A bulky tryptophan on a helix stands out at the binding site of this target, an XkdW family protein from Bacillus. The binder is an antibody Fv, with its heavy chain (HC) and light chain (LC) each numbered sequentially. Every structure and binding outcome here is an in silico prediction rather than a measurement.

Target sequence: MIIYDAIMYKYPNAIPNQDFEIRAENGNVYISKWNLSESAPSQEELELWWEESQQYPAYIDEDPLKTLGEQLSQERIARKKIERANQTMENELAALKLELFHLKGGQEK

Starting design: VH: EVQLLESGGGLVQPGGSLRLSCAASGFTFDFPYEGWVRQAPGKGLEWVSSIHQYVNEIYYADSVKGRFTISRDNSKNTLYLQMNSLRAEDTAVYYCAKRPPYGRGRYRIYWGQGTLVTVSS VL: DIQMTQSPSSLSASVGDRVTITCRASQYIGRALNWYQQKPGKAPKLLIYSASRLQSGVPSRFSGSGSGTDFTLTISSLQPEDFATYYCQQYYTYLYTFGQGTKVEIK

The two are predicted to dock like this:
Amino acid sequence: MIIYDAIMYKYPNAIPNQDFEIRAENGNVYISKWNLSESAPSQEELELWWEESQQYPAYIDEDPLKTLGEQLSQERIARKKIERANQTMENELAALKLELFHLKGGQEK
Amino acid sequence: EVQLLESGGGLVQPGGSLRLSCAASGFTFDFPYEGWVRQAPGKGLEWVSSIHQYVNEIYYADSVKGRFTISRDNSKNTLYLQMNSLRAEDTAVYYCAKRPPYGRGRYRIYWGQGTLVTVSS
Amino acid sequence: DIQMTQSPSSLSASVGDRVTITCRASQYIGRALNWYQQKPGKAPKLLIYSASRLQSGVPSRFSGSGSGTDFTLTISSLQPEDFATYYCQQYYTYLYTFGQGTKVEIK
């Protein structure tokens, strides 16, 4: 059973590597981080979600509206990645400004 | 519509190397699951390698472990297969295969046209 | 790796015949099984996914059944365009695997 697919079936708007992380160690694949407000799934819940996903009607398959929804979800992931990069740069800039201020002894000039 | 195009096939001697590429066009989202499938002349289909973007794990069939390396260039959205220490039994058409982003019930795999690799002395 | 074993390896049939192909997995795969049709010189075409669900645009004469380890593809009334090789493929694990194929030929 592929854990990524079970999670994305249950939470189609979740953002991988932000809302959850999956790690593989010695052939063992597991959830290493869970950031959704809902409780992290048990192995039994993951198996259930996987089984449900296999029997779920393909109402989003090849449907233009369903495909657009998936494109929007991927765009949301890309936007959040950019927002985090911007926040990191803003934090670094603030740190550099503070460092420069201390090196100048706090003088205004 | 999604289109996958393989390249880099050709004729090579045993012990040689080739690098296959697979470019995708006609879409705006990632493929979480990508892989290479080969088919020797008159034979069946074999998944030889796969990569899952979000599990950060790579898988190989026993027949190619230690000789083939799958990789991806995210900036070019291109999948690669580096094939080293090639043997006559590696002669096949190699297909790139990618699975689209999951929504409920979606398991369609997109296939390329295939690229021929011939290993012969 | 999960081994997929198809039976028979080949069969001969006439137009209008009912054709049954079986696939057995070496371990439990639930319903994570696809059936493909392949004609010479072409990439495989998906017929059935999730063991029993018909892919869009595939004729209703194709059906699939089974779960766990034993699966069946059935063609209820064989048509001239159905002469091809058929593969089962599991997607339960991170390395997908195929059955060895079943060639359906004109009798």

Binder residues carry an HC or LC prefix, and unprefixed residues belong to the target. Each mutant is made from the current lead, initially the starting design, and compared with it.

## Mutant 1

With HC G103->R, is predicted binding tightened or loosened? Loosened, by the look of it. Neither glycine nor arginine makes steady target contact from this CDR-H3 position. The binder shifts, gaining contacts with S53 and Q55 but losing HC H52's packing on Y4. The new charge finds no partner, and the edit is dropped.

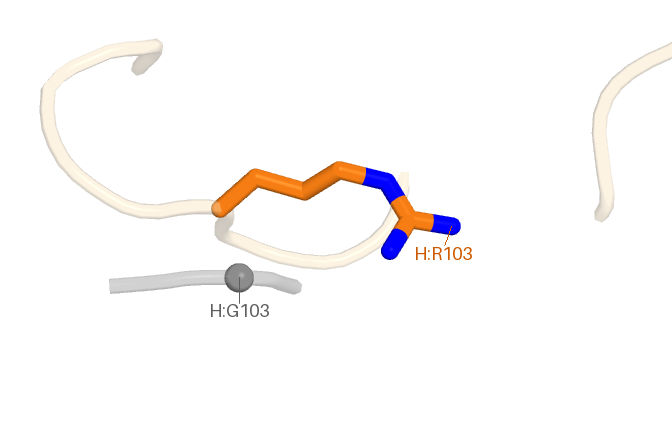
HC G103->R, with no target residue near enough to draw; in the close-ups, old side chains are gray, new ones orange and target residues blue. Dashes in these pictures mark polar contacts in a single prediction; the discussion ignores those that don't recur across predictions.

## Mutant 2

Does LC R53->F make the modelled association less stable? No, stability is about the same. The CDR-L2 arginine only grazes the stretch from Q54 to P57, whereas phenylalanine lies against Q55, Y56 and P57. LC R31 and LC Y49 also gain backbone hydrogen bonds. The extra contacts bring no clear benefit, so the lead stands.

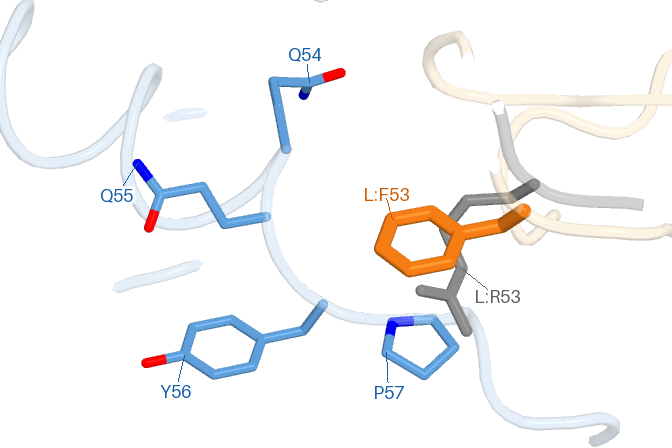
LC R53->F beside Q54, Q55, Y56 and P57.

## Mutant 3

Does the mutant with HC Y54->L and HC R99->H retain less predicted affinity than the current lead? Yes, far less. In the lead, HC Y54 of CDR-H2 rests on Y4 and P16, and HC R99 of CDR-H3 forms a salt bridge with D5. The mutant cannot be placed reliably, and losing either interaction could be responsible.

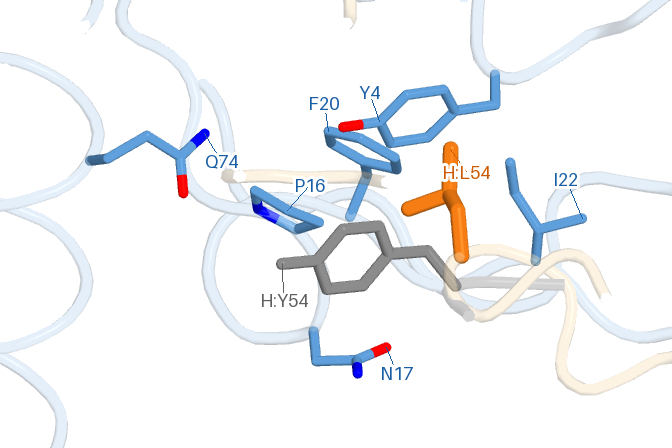
HC Y54->L laid onto the lead's pose, near Y4, P16 and N17.

## Mutant 4

Should HC R106->K with HC Y107->R go into affinity maturation? Optional; predicted binding seems unaffected. In CDR-H3, the lysine only brushes D61, where arginine made a salt bridge, and HC 107 trades a faint contact with Q54 for one with Y59. LC A32 also comes off W50. The salt bridge looks dispensable, but the lead is unchanged.

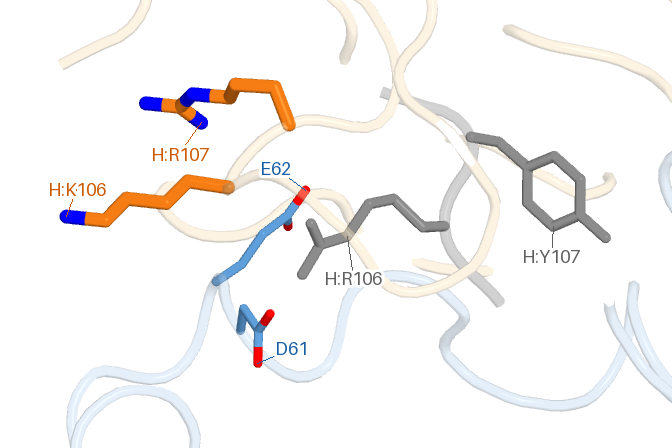
HC R106->K and HC Y107->R, with D61 and E62.

## Mutant 5

What is the net effect of HC Y54->V on computed binding? A large net loss. No dependable pose emerges, and this time the tyrosine is the only residue changed. A short, branched valine probably cannot cover Y4 and P16 as the broad ring does. The leucine in mutant 3 may suffer similarly.

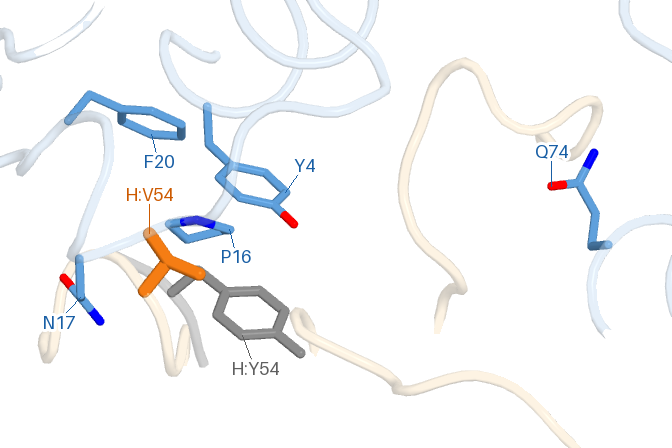
HC Y54->V near Y4, P16 and N17.

## Mutant 6

If HC R99->P and HC G105->E were the only differences from the current lead, would predicted binding remain the same? Yes, roughly. Proline gives up the D5 salt bridge, while HC 105 goes from skimming A58 to forming a backbone-to-backbone hydrogen bond with it. The changes may offset each other, or both may matter little. Neither is kept.

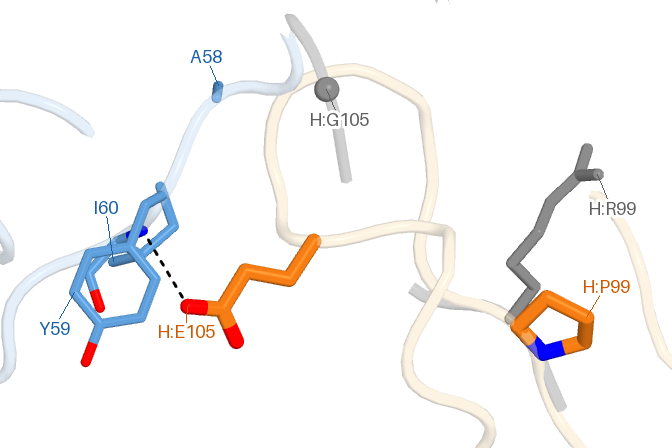
HC G105->E and HC R99->P, with A58, Y59 and I60.

## Mutant 7

With HC G105->L and LC Y96->L, is modelled binding tightened or loosened? Loosened, it appears. HC G105 lies lightly against A58, as LC Y96 of CDR-L3 does against I2, and the mutant's placement is uncertain. Such faint contacts do not explain the loss.

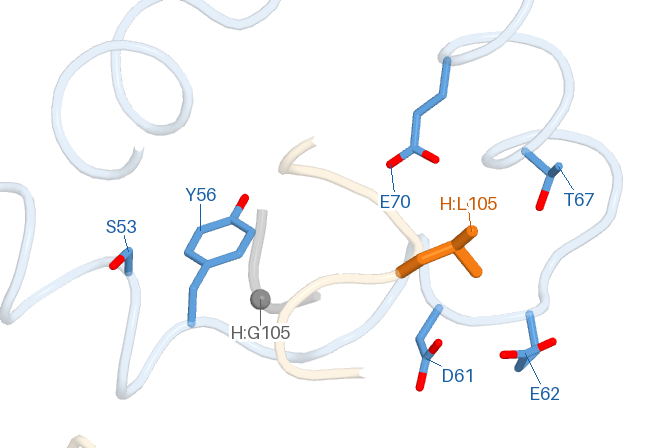
HC G105->L laid onto the lead's pose, with S53, Y56, D61 and E62 among its neighbours.

## Mutant 8

Do HC Y54->W and LC R31->F make the predicted association less stable? Yes, it becomes less stable. The edits enlarge the ring that meets Y4 and P16 and remove a CDR-L1 charge lying loosely by E51, Q54 and Q55. No convincing pose results. Aromatic character alone may not suffice at HC 54, though the LC edit could be the cause.

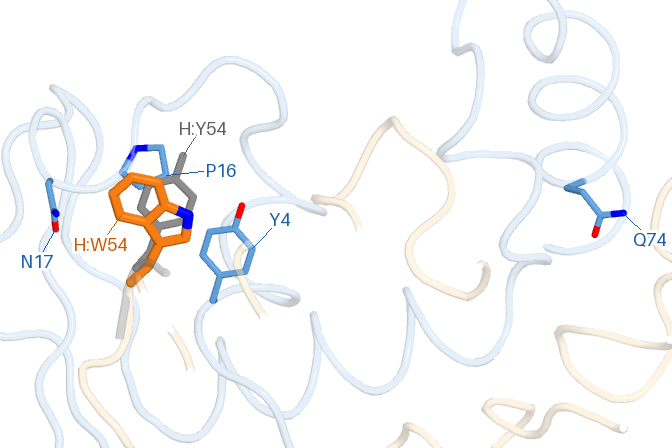
HC Y54->W near Y4, P16 and N17.

## Mutant 9

Does the mutant with HC P32->L and LC T93->N retain less predicted affinity? Yes, it retains less. HC P32 of CDR-H1 sits against Y4, while LC T93 of CDR-L3 scarcely reaches I2. The model finds no settled placement. Losing the compact, rigid proline is a plausible cause, but it is not tested alone.

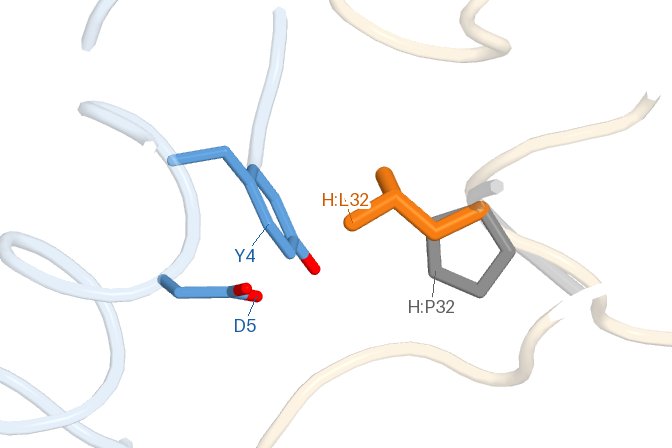
HC P32->L beside Y4 and D5.

## Mutant 10

Should HC H52->A with LC Y94->R go into affinity maturation? No; the pair is predicted to undermine binding. HC H52 of CDR-H2 leans on Y4, and LC Y94 of CDR-L3 covers I2 and V29 while hydrogen bonding to the I3 backbone. The mutant's pose is unresolved. Removing one ring and putting a charge by nonpolar residues could each hurt.

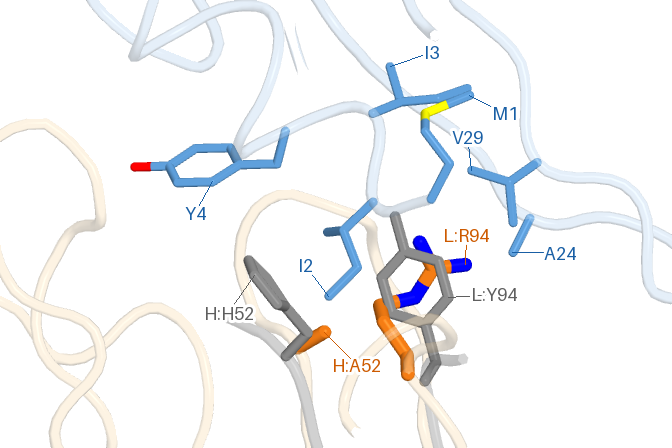
LC Y94->R and HC H52->A, with I2, I3, Y4 and V29.

## Mutant 11

What is the net effect of LC G30->L on predicted binding? Essentially none. The CDR-L1 glycine hardly meets E51, whereas leucine settles against W50, and the shifted binder adds contacts with A58 and Q55. A nonpolar side chain is tolerated beside the tryptophan, but the lead stays.

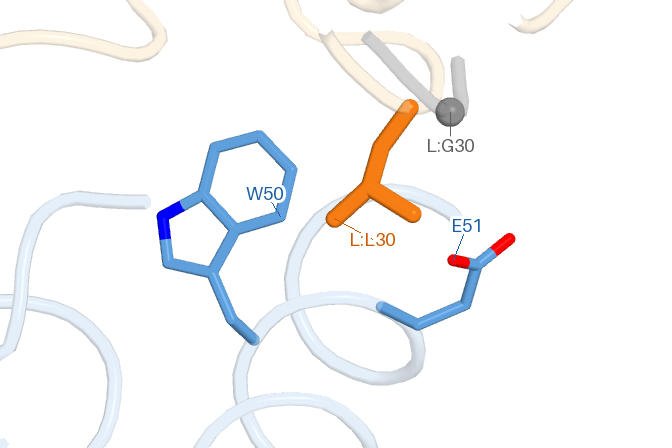
LC G30->L beside W50 and E51.

## Mutant 12

If HC Y102->P and HC G103->R were the only differences, would predicted binding remain the same? No, it would increase. HC Y102 only grazes E70, but proline nestles against D5, M8 and Y9. The arginine, unlike the glycine, lies along Y9, P12 and Y56 and hydrogen bonds to the Y9 backbone. Since this arginine alone is unfavorable in mutant 1, the proline probably shapes CDR-H3 so that it can reach the target. The pair becomes the current lead.

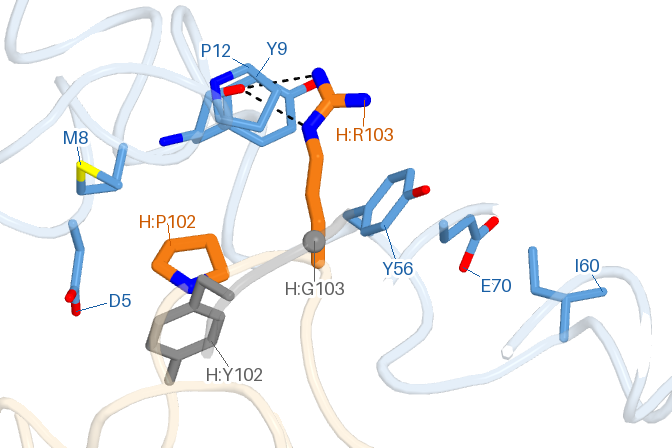
HC Y102->P and HC G103->R, with D5, M8, Y9, P12 and Y56.

## Mutant 13

With HC Y54->D and LC S50->M, is computed binding tightened or loosened? Loosened, seemingly. Aspartate keeps contact with Y4 but loses P16, and HC H52 slips off Y4. In CDR-L2, methionine packs against W50 and Q54 but forfeits the serine's hydrogen bond to the Q54 backbone. Either edit could account for the decline.

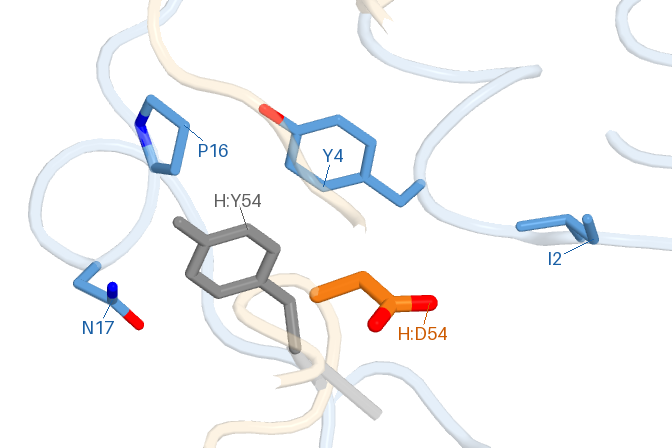
HC Y54->D near I2, Y4, P16 and N17.

## Mutant 14

Does HC R106->G make the modelled association less stable? No, it becomes more stable. In the current lead this arginine rests on Y59, whereas glycine merely skims A58. As the pose adjusts, HC Y107 packs against D5 and S53 and hydrogen bonds to S53, although HC P102 leaves M8 and Y9. Glycine's small size and flexibility may let its neighbour settle in. The edit is carried forward.

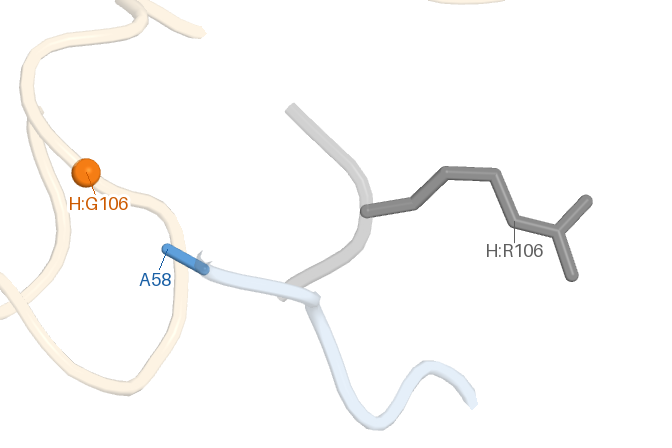
HC R106->G beside A58.

## Mutant 15

Does the mutant with HC R99->I and LC Y94->H retain less predicted affinity than the current lead? Yes, it retains less. Isoleucine cannot pair with D5, and the smaller histidine keeps I2 but loses V29. HC Y107 also leaves D5 and S53. Because mutant 6 tolerates losing the same salt bridge, that loss may not be the main cause.

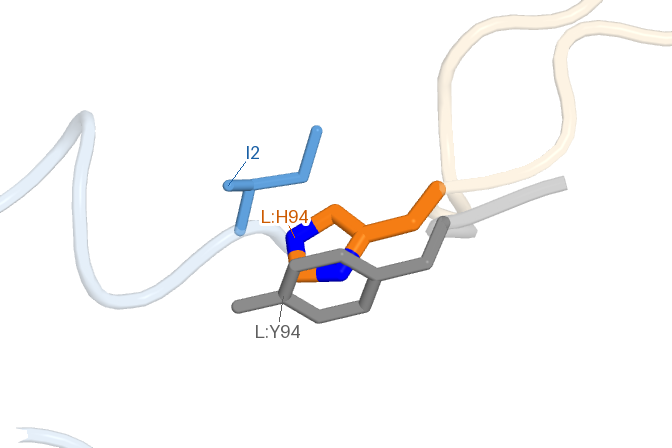
LC Y94->H beside I2.

## Mutant 16

Should HC R103->G with LC R53->N go into affinity maturation? No; modelled binding suffers. Glycine loses all of HC R103's packing and hydrogen bonds around Y9, P12 and Y56. Asparagine only brushes Q54, where LC R53 reached the Q55 and Y56 backbone. Both long side chains look useful in this lead, but their shares cannot be separated.

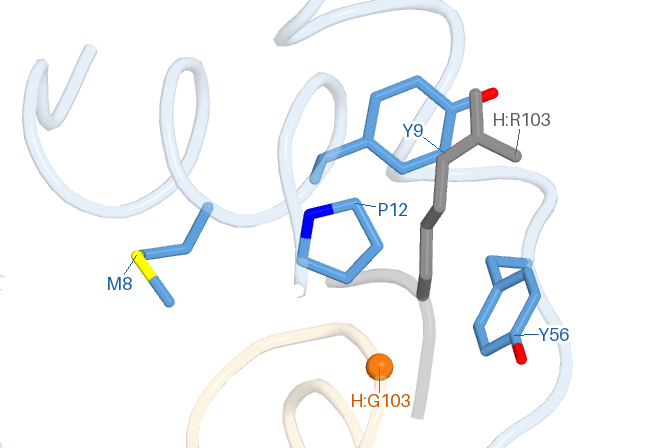
HC R103->G near M8, Y9, P12 and Y56.

## Mutant 17

What is the net effect of HC R104->E and LC Y91->G on predicted binding? A net gain. The CDR-H3 arginine only skirts A58 and Y59. Glutamate forms a salt bridge with R76, hydrogen bonds to S73 and packs against L72 and S73, while its backbone pairs with that of I60. CDR-H1 also gains contacts with E70, Q74 and R76. In CDR-L3, glycine surrenders the tyrosine's hold on Q54. An acid plausibly suits R76 better than another arginine does, though neither edit is tested alone. Both enter the current lead.

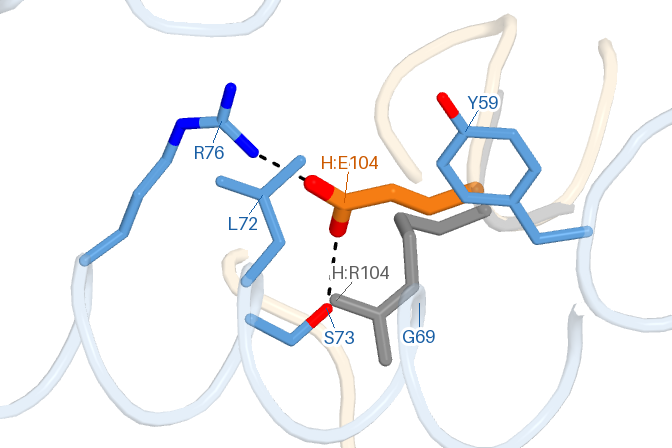
HC R104->E with L72, S73 and R76.

## Mutant 18

If HC Y33->E and LC S50->G were the only differences, would predicted binding remain the same? No, it would fall sharply. HC 33, in CDR-H1, has only marginal contact with I2 either way. Glycine removes LC S50's packing and hydrogen bonds with Q54, and CDR-H1 loses contacts with I60, E70 and Q74. The missing hydroxyl may matter, but so may the new charge. Both edits are dropped.

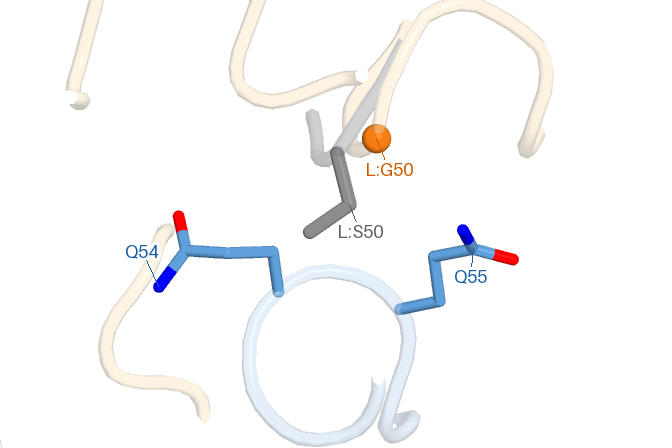
LC S50->G beside Q54 and Q55.

## What the target wants

The best design is mutant 17, carrying HC Y102->P, HC G103->R, HC R104->E, HC R106->G and LC Y91->G. It is predicted to bind far better than the start, with moderate confidence in its interface.

Final design: VH: EVQLLESGGGLVQPGGSLRLSCAASGFTFDFPYEGWVRQAPGKGLEWVSSIHQYVNEIYYADSVKGRFTISRDNSKNTLYLQMNSLRAEDTAVYYCAKRPPPREGGYRIYWGQGTLVTVSS VL: DIQMTQSPSSLSASVGDRVTITCRASQYIGRALNWYQQKPGKAPKLLIYSASRLQSGVPSRFSGSGSGTDFTLTISSLQPEDFATYYCQQGYTYLYTFGQGTKVEIK

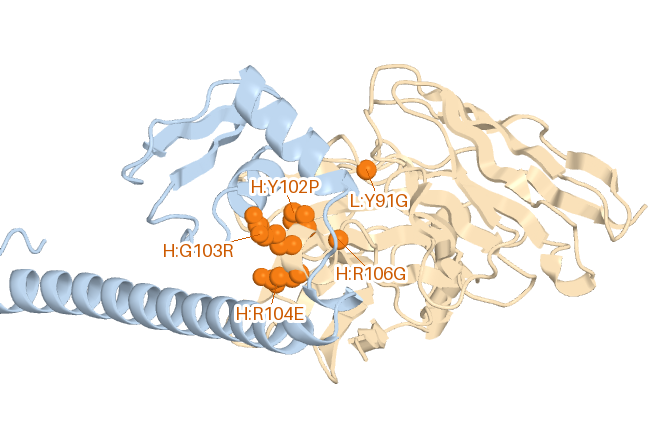
The final complex, with the target pale blue, the binder pale orange and side chains that differ from the start as orange spheres.

The predictions favor rings around the target's N-terminal region: HC P32, HC H52 and HC Y54 on Y4, and LC Y94 on I2 and V29. HC Y54 has the clearest support, since valine alone causes a large predicted loss. LC A32 and LC Y92 cover W50, and the small, polar LC S50 hydrogen bonds to Q54.

In CDR-H3, they favor proline at HC 102 together with a long arginine at HC 103 that reaches Y9, P12 and Y56. They also favor an acid at HC 104 facing R76, seen only alongside LC G91, and glycine at HC 106, which appears to help HC Y107 meet D5 and S53.

They argue against replacing the rings around Y4 and I2, against removing LC S50, and against arginine at HC 103 without the neighbouring proline, though much of this evidence comes from paired edits. Extra nonpolar packing at LC 30 or LC 53 brings no predicted gain.